# Fitting an antibody to a Bacteroidota nucleotidyltransferase family protein

How can a binder cover a greasy patch without stranding the charges around it? This site on a nucleotidyltransferase family protein from Bacteroidota includes a helix that carries leucines and a tryptophan among acidic residues. Nonpolar surfaces benefit from burial, while charged groups need partners to replace the water they lose.

Target sequence: MDLKSIISQHHQAFINLCQKYQVEKIYAFGSSITSNFNPETSDIDIIVKIDIQNPADRGDALLSFWNKLEELFKRKVDLLTDDAIKNPYLKKNIDQTKKLIYDRRGEKVFN

Starting antibody Fv: VH: EVKLLESGGGLVQPGGSQKLSCAASGFTFSDYWMSWVRQAPGKGLEWIGEIRSRSGKTNYTPSLKDKFIISRDNAKNTLYLQMSKVRSEDTALYYCARSNFLALDYWGQGTTLTVSS VL: DIVMTQAAFSNPVTLGTSASISCRSSKSFNPLYVFNGFYWYLQKPGQSPQLLIYQLSNRASGVPDRFSSSGSGTDFTLRISRVEAEDVGVYYCAQRYRLLITFGGGTKLEIK

Structure prediction before any mutation:
Amino acid sequence: MDLKSIISQHHQAFINLCQKYQVEKIYAFGSSITSNFNPETSDIDIIVKIDIQNPADRGDALLSFWNKLEELFKRKVDLLTDDAIKNPYLKKNIDQTKKLIYDRRGEKVFN
Amino acid sequence: EVKLLESGGGLVQPGGSQKLSCAASGFTFSDYWMSWVRQAPGKGLEWIGEIRSRSGKTNYTPSLKDKFIISRDNAKNTLYLQMSKVRSEDTALYYCARSNFLALDYWGQGTTLTVSS
Amino acid sequence: DIVMTQAAFSNPVTLGTSASISCRSSKSFNPLYVFNGFYWYLQKPGQSPQLLIYQLSNRASGVPDRFSSSGSGTDFTLRISRVEAEDVGVYYCAQRYRLLITFGGGTKLEIK
Repeated sequence: MDLKSIISQHHQAFINLCQKYQVEKIYAFGSSITSNFNPETSDIDIIVKIDIQNPADRGDALLSFWNKLEELFKRKVDLLTDDAIKNPYLKKNIDQTKKLIYDRRGEKVFN
Repeated sequence: EVKLLESGGGLVQPGGSQKLSCAASGFTFSDYWMSWVRQAPGKGLEWIGEIRSRSGKTNYTPSLKDKFIISRDNAKNTLYLQMSKVRSEDTALYYCARSNFLALDYWGQGTTLTVSS
Repeated sequence: DIVMTQAAFSNPVTLGTSASISCRSSKSFNPLYVFNGFYWYLQKPGQSPQLLIYQLSNRASGVPDRFSSSGSGTDFTLRISRVEAEDVGVYYCAQRYRLLITFGGGTKLEIK
């Protein structure tokens, strides 16, 4: 069972959390999108874009969303934002390999 | 210009209580998380805890949770640190610092608390 | 509990040369995650601490590019190229791990 299956098991709750915290997009990356992912033990690695401009309000939303995701998936969630990655080679690698798992416009859970 | 000014320090007897204040200006106080950090004489920095911008929720260094209460009044642009059952080890310079969830980017000058008879 | 370990003193350096300050965390962590972080602060003599580096390698506003930071896992290093007299002070590493902040003991930069 991969990350896609875990999210599908909790589909409506996941969408509701994304809507509540004004999440625009979520991408999976790293081990969360590889054959090395263990659905019982692996941490979930995601990149989140939240549509809140004020930095402190965005931080509050990210923290609450993060806590609720760990509660929902019953495991550690490792969370990045789009603008946190400054190393251009690491950013290029992540951008080339990341997979979109939520988009507010289409409420997607993996394509 | 961002300014943070701590006050309310001074001499306190062991077992006593004290409330420190931090007056903020030059930025929208309610848009920021705030931290308290202390520095014992000749020692390093110790983070006490942090309060969120609007919800008022707090996180503390676990060993300090029962000793300190952080609060804020956004209408008065003021951060507070309530201390109880103070001991000689609580003698320190107490800083407030402006926080976003990334870093403590501005620090006040500190206020000194001295615990002794 | 996380412990951040620093030597109390750097090796003394000559003005205009490079210095390195090491920091070791008792717990491996990824400092790029949002509620984690790795930081360097400078406390100049008689002053409040000031932020130098956040999220491992990002310089704070106004910090010159002769300051850089790197590391992974448990071992982290601040490098100062072309040390200047105003760089004298105590350098603290700090870790944020799942919101909690822990400072190292501080390393005093000494100039020959």

Every structure and shift in binding described here is computed by a model, not measured. Numbering is sequential along each chain. Antibody residues are marked heavy or light, and all others belong to the target.

At the start, heavy Trp33 and light Phe35 lie against the helix around Leu63. Heavy Arg54 forms a salt bridge with Asp57, as does light Arg98 with Glu70.

1. Is binding preserved with heavy Y32K, light L32V and light Y33L? Yes, it is predicted to be essentially preserved. Heavy position 32 still grazes Ala56, and light position 32 stays peripheral. Lacking tyrosine's hydroxyl and ring, light Leu33 loses the Asp45 hydrogen bond and Leu80 packing but keeps Asp78. Those lost contacts seem dispensable here. The starting design remains the best design so far.

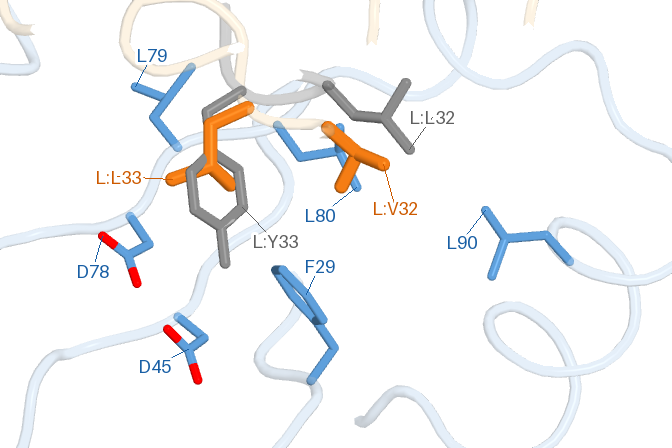
Light Y33L and L32V are shown near Asp45, Asp78 and Leu80, with old side chains gray, new ones orange and target residues blue. Dashes in these pictures mark polar contacts in a single prediction; the text follows the consensus of the predictions, so the two can differ.

2. Are heavy D31N, heavy F101S and light Y97E predicted to improve on the best design so far? No, the result is roughly equal. Heavy Asn31 turns a faint contact with Asn54 into a hydrogen bond, while heavy Ser101 gives up the ring's packing on Gly59 and light Glu97 finds no partner. Gains and losses may cancel, and nothing is carried forward.

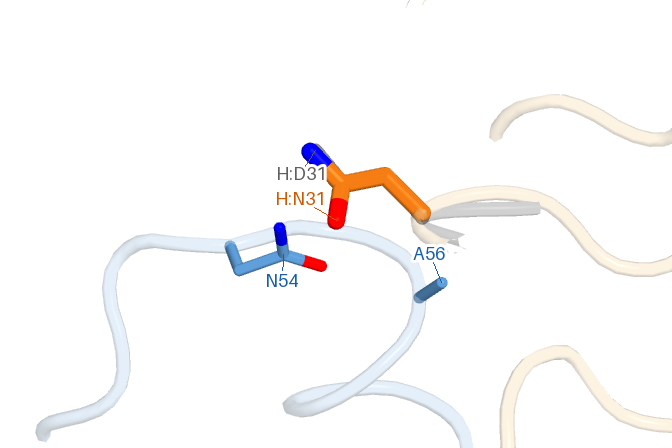
Heavy D31N is shown with Asn54 and Ala56.

3. A new design should at least match the best design so far. Do heavy R52L, heavy S53T and light R98K clear that bar? Yes, and they are predicted to surpass it. Light Lys98 keeps the Trp66 packing and Glu70 salt bridge without arginine's close approach to Lys76, plausibly easing repulsion between positive charges. Heavy position 52 shifts from Leu63 to Asp60, heavy Thr53 loses serine's bond to Asp60, and heavy Asp31 and heavy Trp33 gain bonds to the Ala56 backbone. The changes are kept and credited as a group.

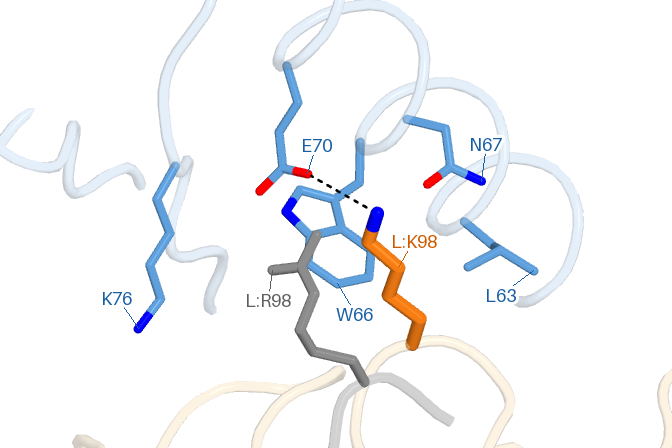
Light R98K is shown with Trp66, Glu70 and Lys76.

4. Would light Y97D be a gain or a loss for binding? A predicted loss. Neither the tyrosine nor the aspartate makes steady contact with the target, so the contacts do not explain this result. Light Tyr97 stays.

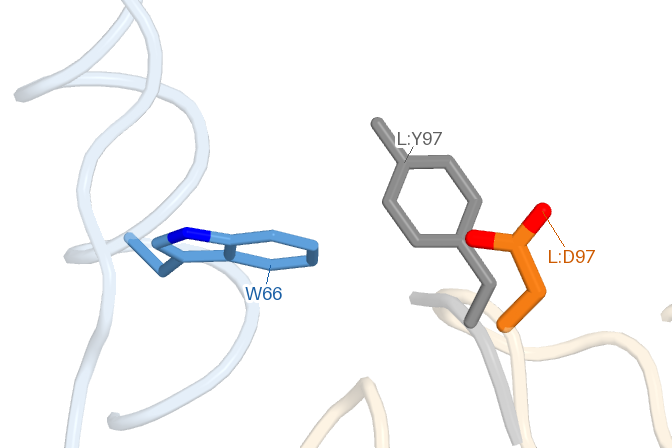
Light Y97D is shown with Trp66.

5. Does binding hold up with light F35Y? No, the model has it reduced. Light Phe35 nestles against Leu62, Leu63 and Trp66. Tyrosine bonds to the Gly59 backbone and retains Leu63 but leaves Leu62 and Trp66, while heavy Phe101 loses Gly59. One new hydrogen bond apparently cannot repay the lost nonpolar packing, and the change is dropped.

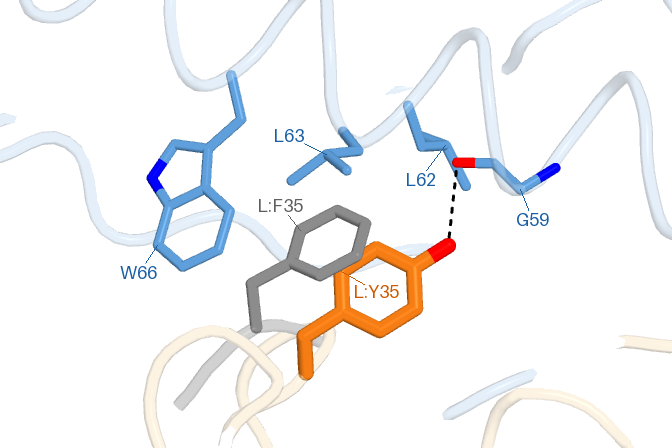
Light F35Y is shown with Gly59, Leu62, Leu63 and Trp66.

6. Is heavy F101Q predicted to be an improvement on the best design so far? Yes, an improvement. The ring on Gly59 and Leu62 gives way to a glutamine resting on Ala56. Although heavy Asp31 loses its backbone bond, light Lys98 gains Leu63 packing and a hydrogen bond to Asn67. A flexible polar side chain may let the interface settle more favorably. The change is kept.

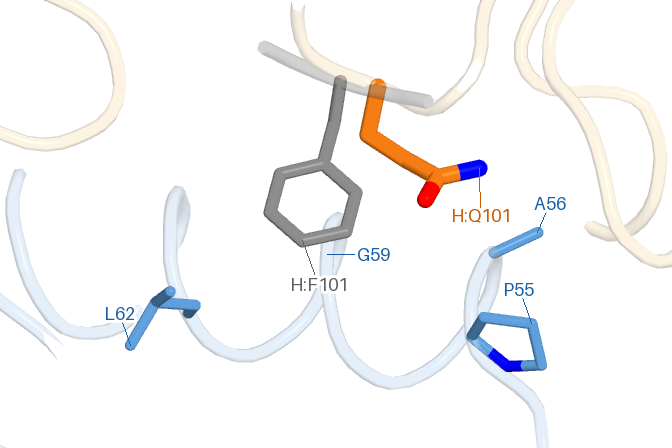
Heavy F101Q is shown with Ala56, Gly59 and Leu62.

7. Does heavy T53S with light V34P, F38L and L99A at least match the best design so far? Yes, and it is predicted to surpass it. Light Pro34, which has no backbone NH, trades valine's Leu79 backbone bond and nearby packing for Ala84. Light Ala99 retreats from Leu63 as heavy Trp33 packs there, perhaps using the freed room. The restored heavy Ser53 only skims the target, and light position 38 stays out of contact. Heavy Ser55 and heavy Lys57 gain hydrogen bonds to Asp60 and Ser64, respectively. All four changes carry forward, their separate effects unknown.

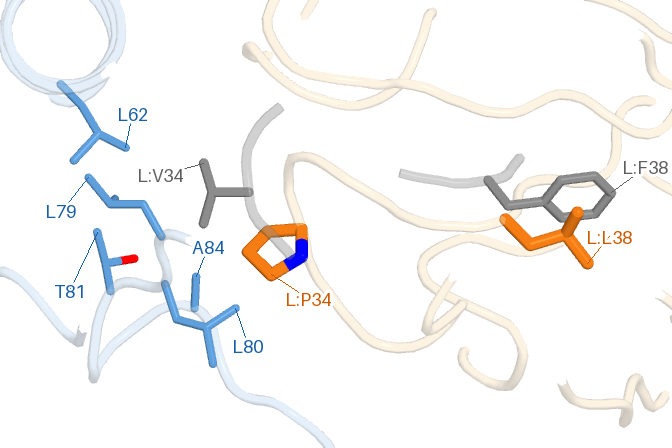
Light V34P and F38L are shown with Leu79, Leu80 and Ala84.

8. Would light L32V, Y33N, P34D and Q55G be a gain or a loss? A loss in modelled binding. Light Val32 leaves Asn87 and Leu90 for Leu80, and light Asn33 exchanges packing on Leu80 and Leu90 for a Leu79 backbone bond. Light Asp34 and light Gly55 both lose Ala84. Smaller, more polar residues probably cover this greasy patch poorly, and the design is set aside.

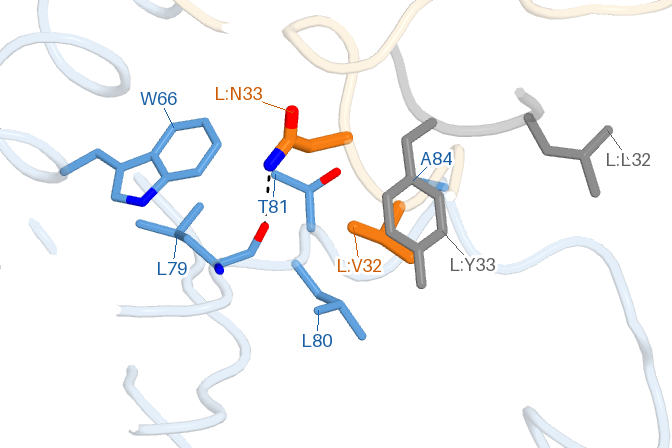
Light Y33N and L32V are shown with Leu79, Leu80 and Ala84, with the old binder laid onto the new pose.

9. Is binding preserved with light L32G, Q55N and A99V? No, it is predicted to fall. Light Gly32 has no side chain to lay against Asn87 and Leu90, and light Asn55, a carbon shorter than glutamine, loses the Ala84 backbone bond. Light Val99 gains packing on Leu63, but light Lys98 loses its Asn67 bond. Reach seems to matter at this edge. None of the changes is kept.

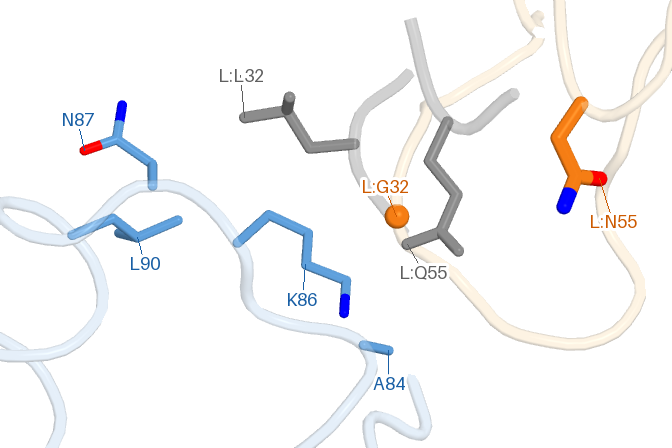
Light L32G and Q55N are shown with Ala84, Asn87 and Leu90.

10. Should we expect heavy N59F to improve on the best design so far? No, the two are predicted to be roughly equal. Phenylalanine reaches Leu63 where asparagine has no steady contact, but light Phe35 loses its hold on that leucine. One ring may simply substitute for another, and heavy Asn59 stays.

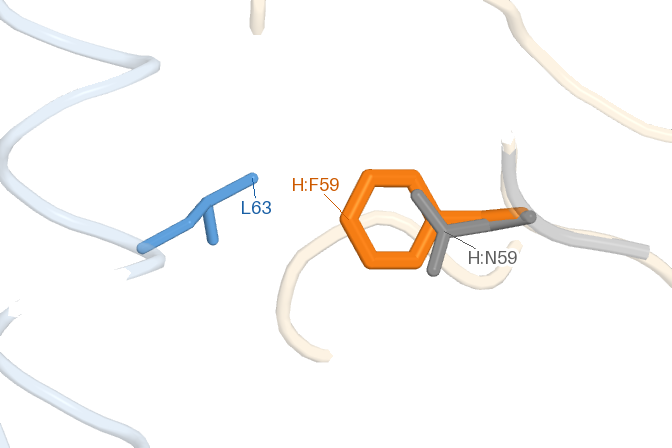
Heavy N59F is shown with Leu63.

11. Do heavy D31V and W33F with light Y33D and A99W clear the bar set by the best design so far? No, they fall far short in the prediction. The model cannot place this antibody reliably, so its contacts are unknown. The changes replace residues that bond to Asn54 and Ala56, put charge where a ring covers Leu80 and Leu90, and add bulk near Leu63. Any could contribute, and all are discarded.

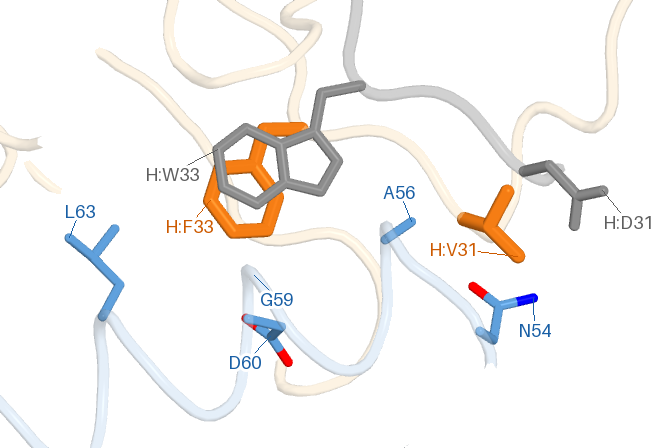
Heavy W33F and D31V are shown with Asn54, Ala56 and Leu63.

12. Would heavy G56A be a gain or a loss for binding? Neither one, by the model's estimate. Neither residue steadily touches the target. Heavy Asp31 gains Pro55 and heavy Ser53 gains target Ala56 and Asp57, while light Phe35 loses Leu63, so these indirect effects may balance. Heavy Gly56 stays.

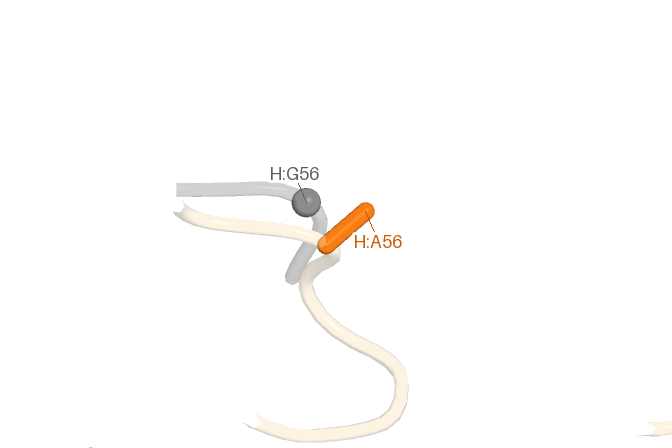
Heavy G56A is shown with no target residue close enough to draw.

13. Does binding survive heavy W33A with light P34T, F35W and K98V? No, it is predicted to be greatly reduced. No trustworthy pose emerges. Heavy Ala33 lacks the ring that covers Gly59 and Leu63, and light Val98 cannot form the Glu70 salt bridge, while light Trp35 may crowd the helix. No single cause can be isolated, and the design is dropped.

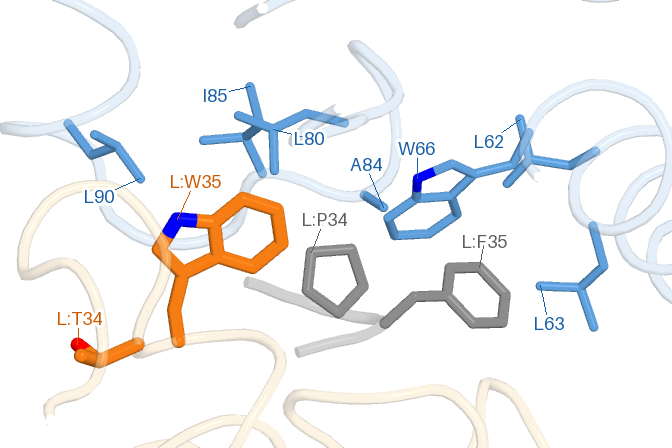
Light F35W and P34T are shown with Leu62, Trp66 and Ala84, with the variant laid onto the earlier design's pose.

14. Are heavy L52V and R54G with light L32G and N58S predicted to be an improvement? No, a large step backward. Heavy Gly54 replaces the Asp57 salt bridge with a backbone hydrogen bond, and light Gly32 again loses Asn87 and Leu90. Heavy Val52 still meets Asp60, and light Ser58 gives up only a glancing contact with Lys86. Bonds to Ser64 and Ala84 also disappear. The glycines are the likeliest culprits, though neither is tested alone. Nothing is kept.

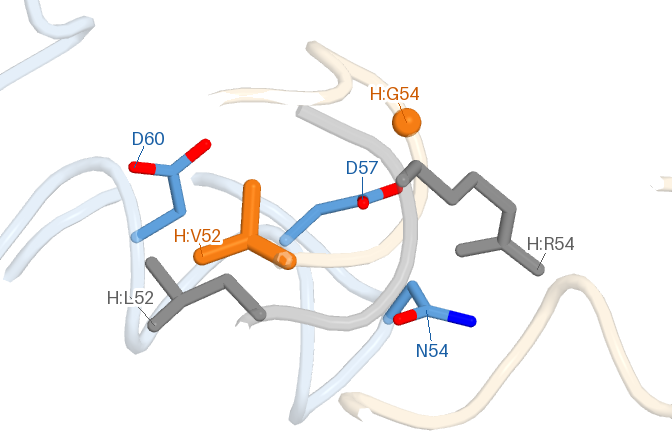
Heavy R54G and L52V are shown with Asn54, Asp57 and Asp60.

15. Are heavy L52D and Q101Y with light F35M and K98W at least as good as the best design so far? No, they are predicted to fall far short. Without a dependable pose, only the old contacts offer clues. Heavy Asp52 could repel Asp60, light Met35 removes the ring from Leu62, Leu63 and Trp66, and light Trp98 offers Glu70 no positive charge. These changes are left behind.

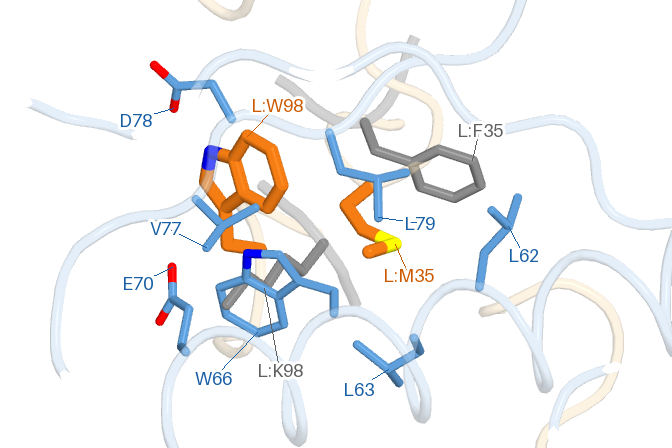
Light K98W and F35M are shown with Leu62, Leu63, Trp66 and Glu70.

Design 7 is the best overall, with a confidently modelled interface and far better predicted binding than the start. It carries heavy R52L and F101Q, and light V34P, F38L, R98K and L99A.

Final sequence: VH: EVKLLESGGGLVQPGGSQKLSCAASGFTFSDYWMSWVRQAPGKGLEWIGEILSRSGKTNYTPSLKDKFIISRDNAKNTLYLQMSKVRSEDTALYYCARSNQLALDYWGQGTTLTVSS VL: DIVMTQAAFSNPVTLGTSASISCRSSKSFNPLYPFNGLYWYLQKPGQSPQLLIYQLSNRASGVPDRFSSSGSGTDFTLRISRVEAEDVGVYYCAQRYKALITFGGGTKLEIK

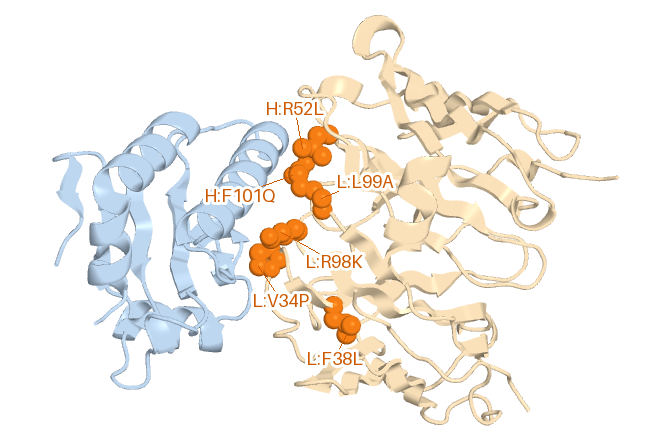
The final complex is shown with the target pale blue, the binder pale orange and side chains that differ from the start as orange spheres.

What does this target want from a binder? The predictions favor aromatic cover on the helix, with heavy Trp33 over Gly59 and Leu63, and light Phe35 against Leu62, Leu63 and Trp66. Around that center they favor positive partners for the acids: heavy Arg54 for Asp57, heavy Lys57 for Asp60 and light Lys98 for Glu70. Glutamine is preferred to phenylalanine at heavy position 101. On the neighboring patch, the favored design covers Leu80, Ala84 and Leu90 with light Leu32, light Tyr33 and light Pro34, while light Gln55 reaches the Ala84 backbone.

Single changes argue against tyrosine at light position 35 and aspartate at light position 97. Grouped changes suggest, less certainly, that a designer should avoid replacing the central rings, removing the salt bridges, or putting short or charged side chains over the patch around Leu90.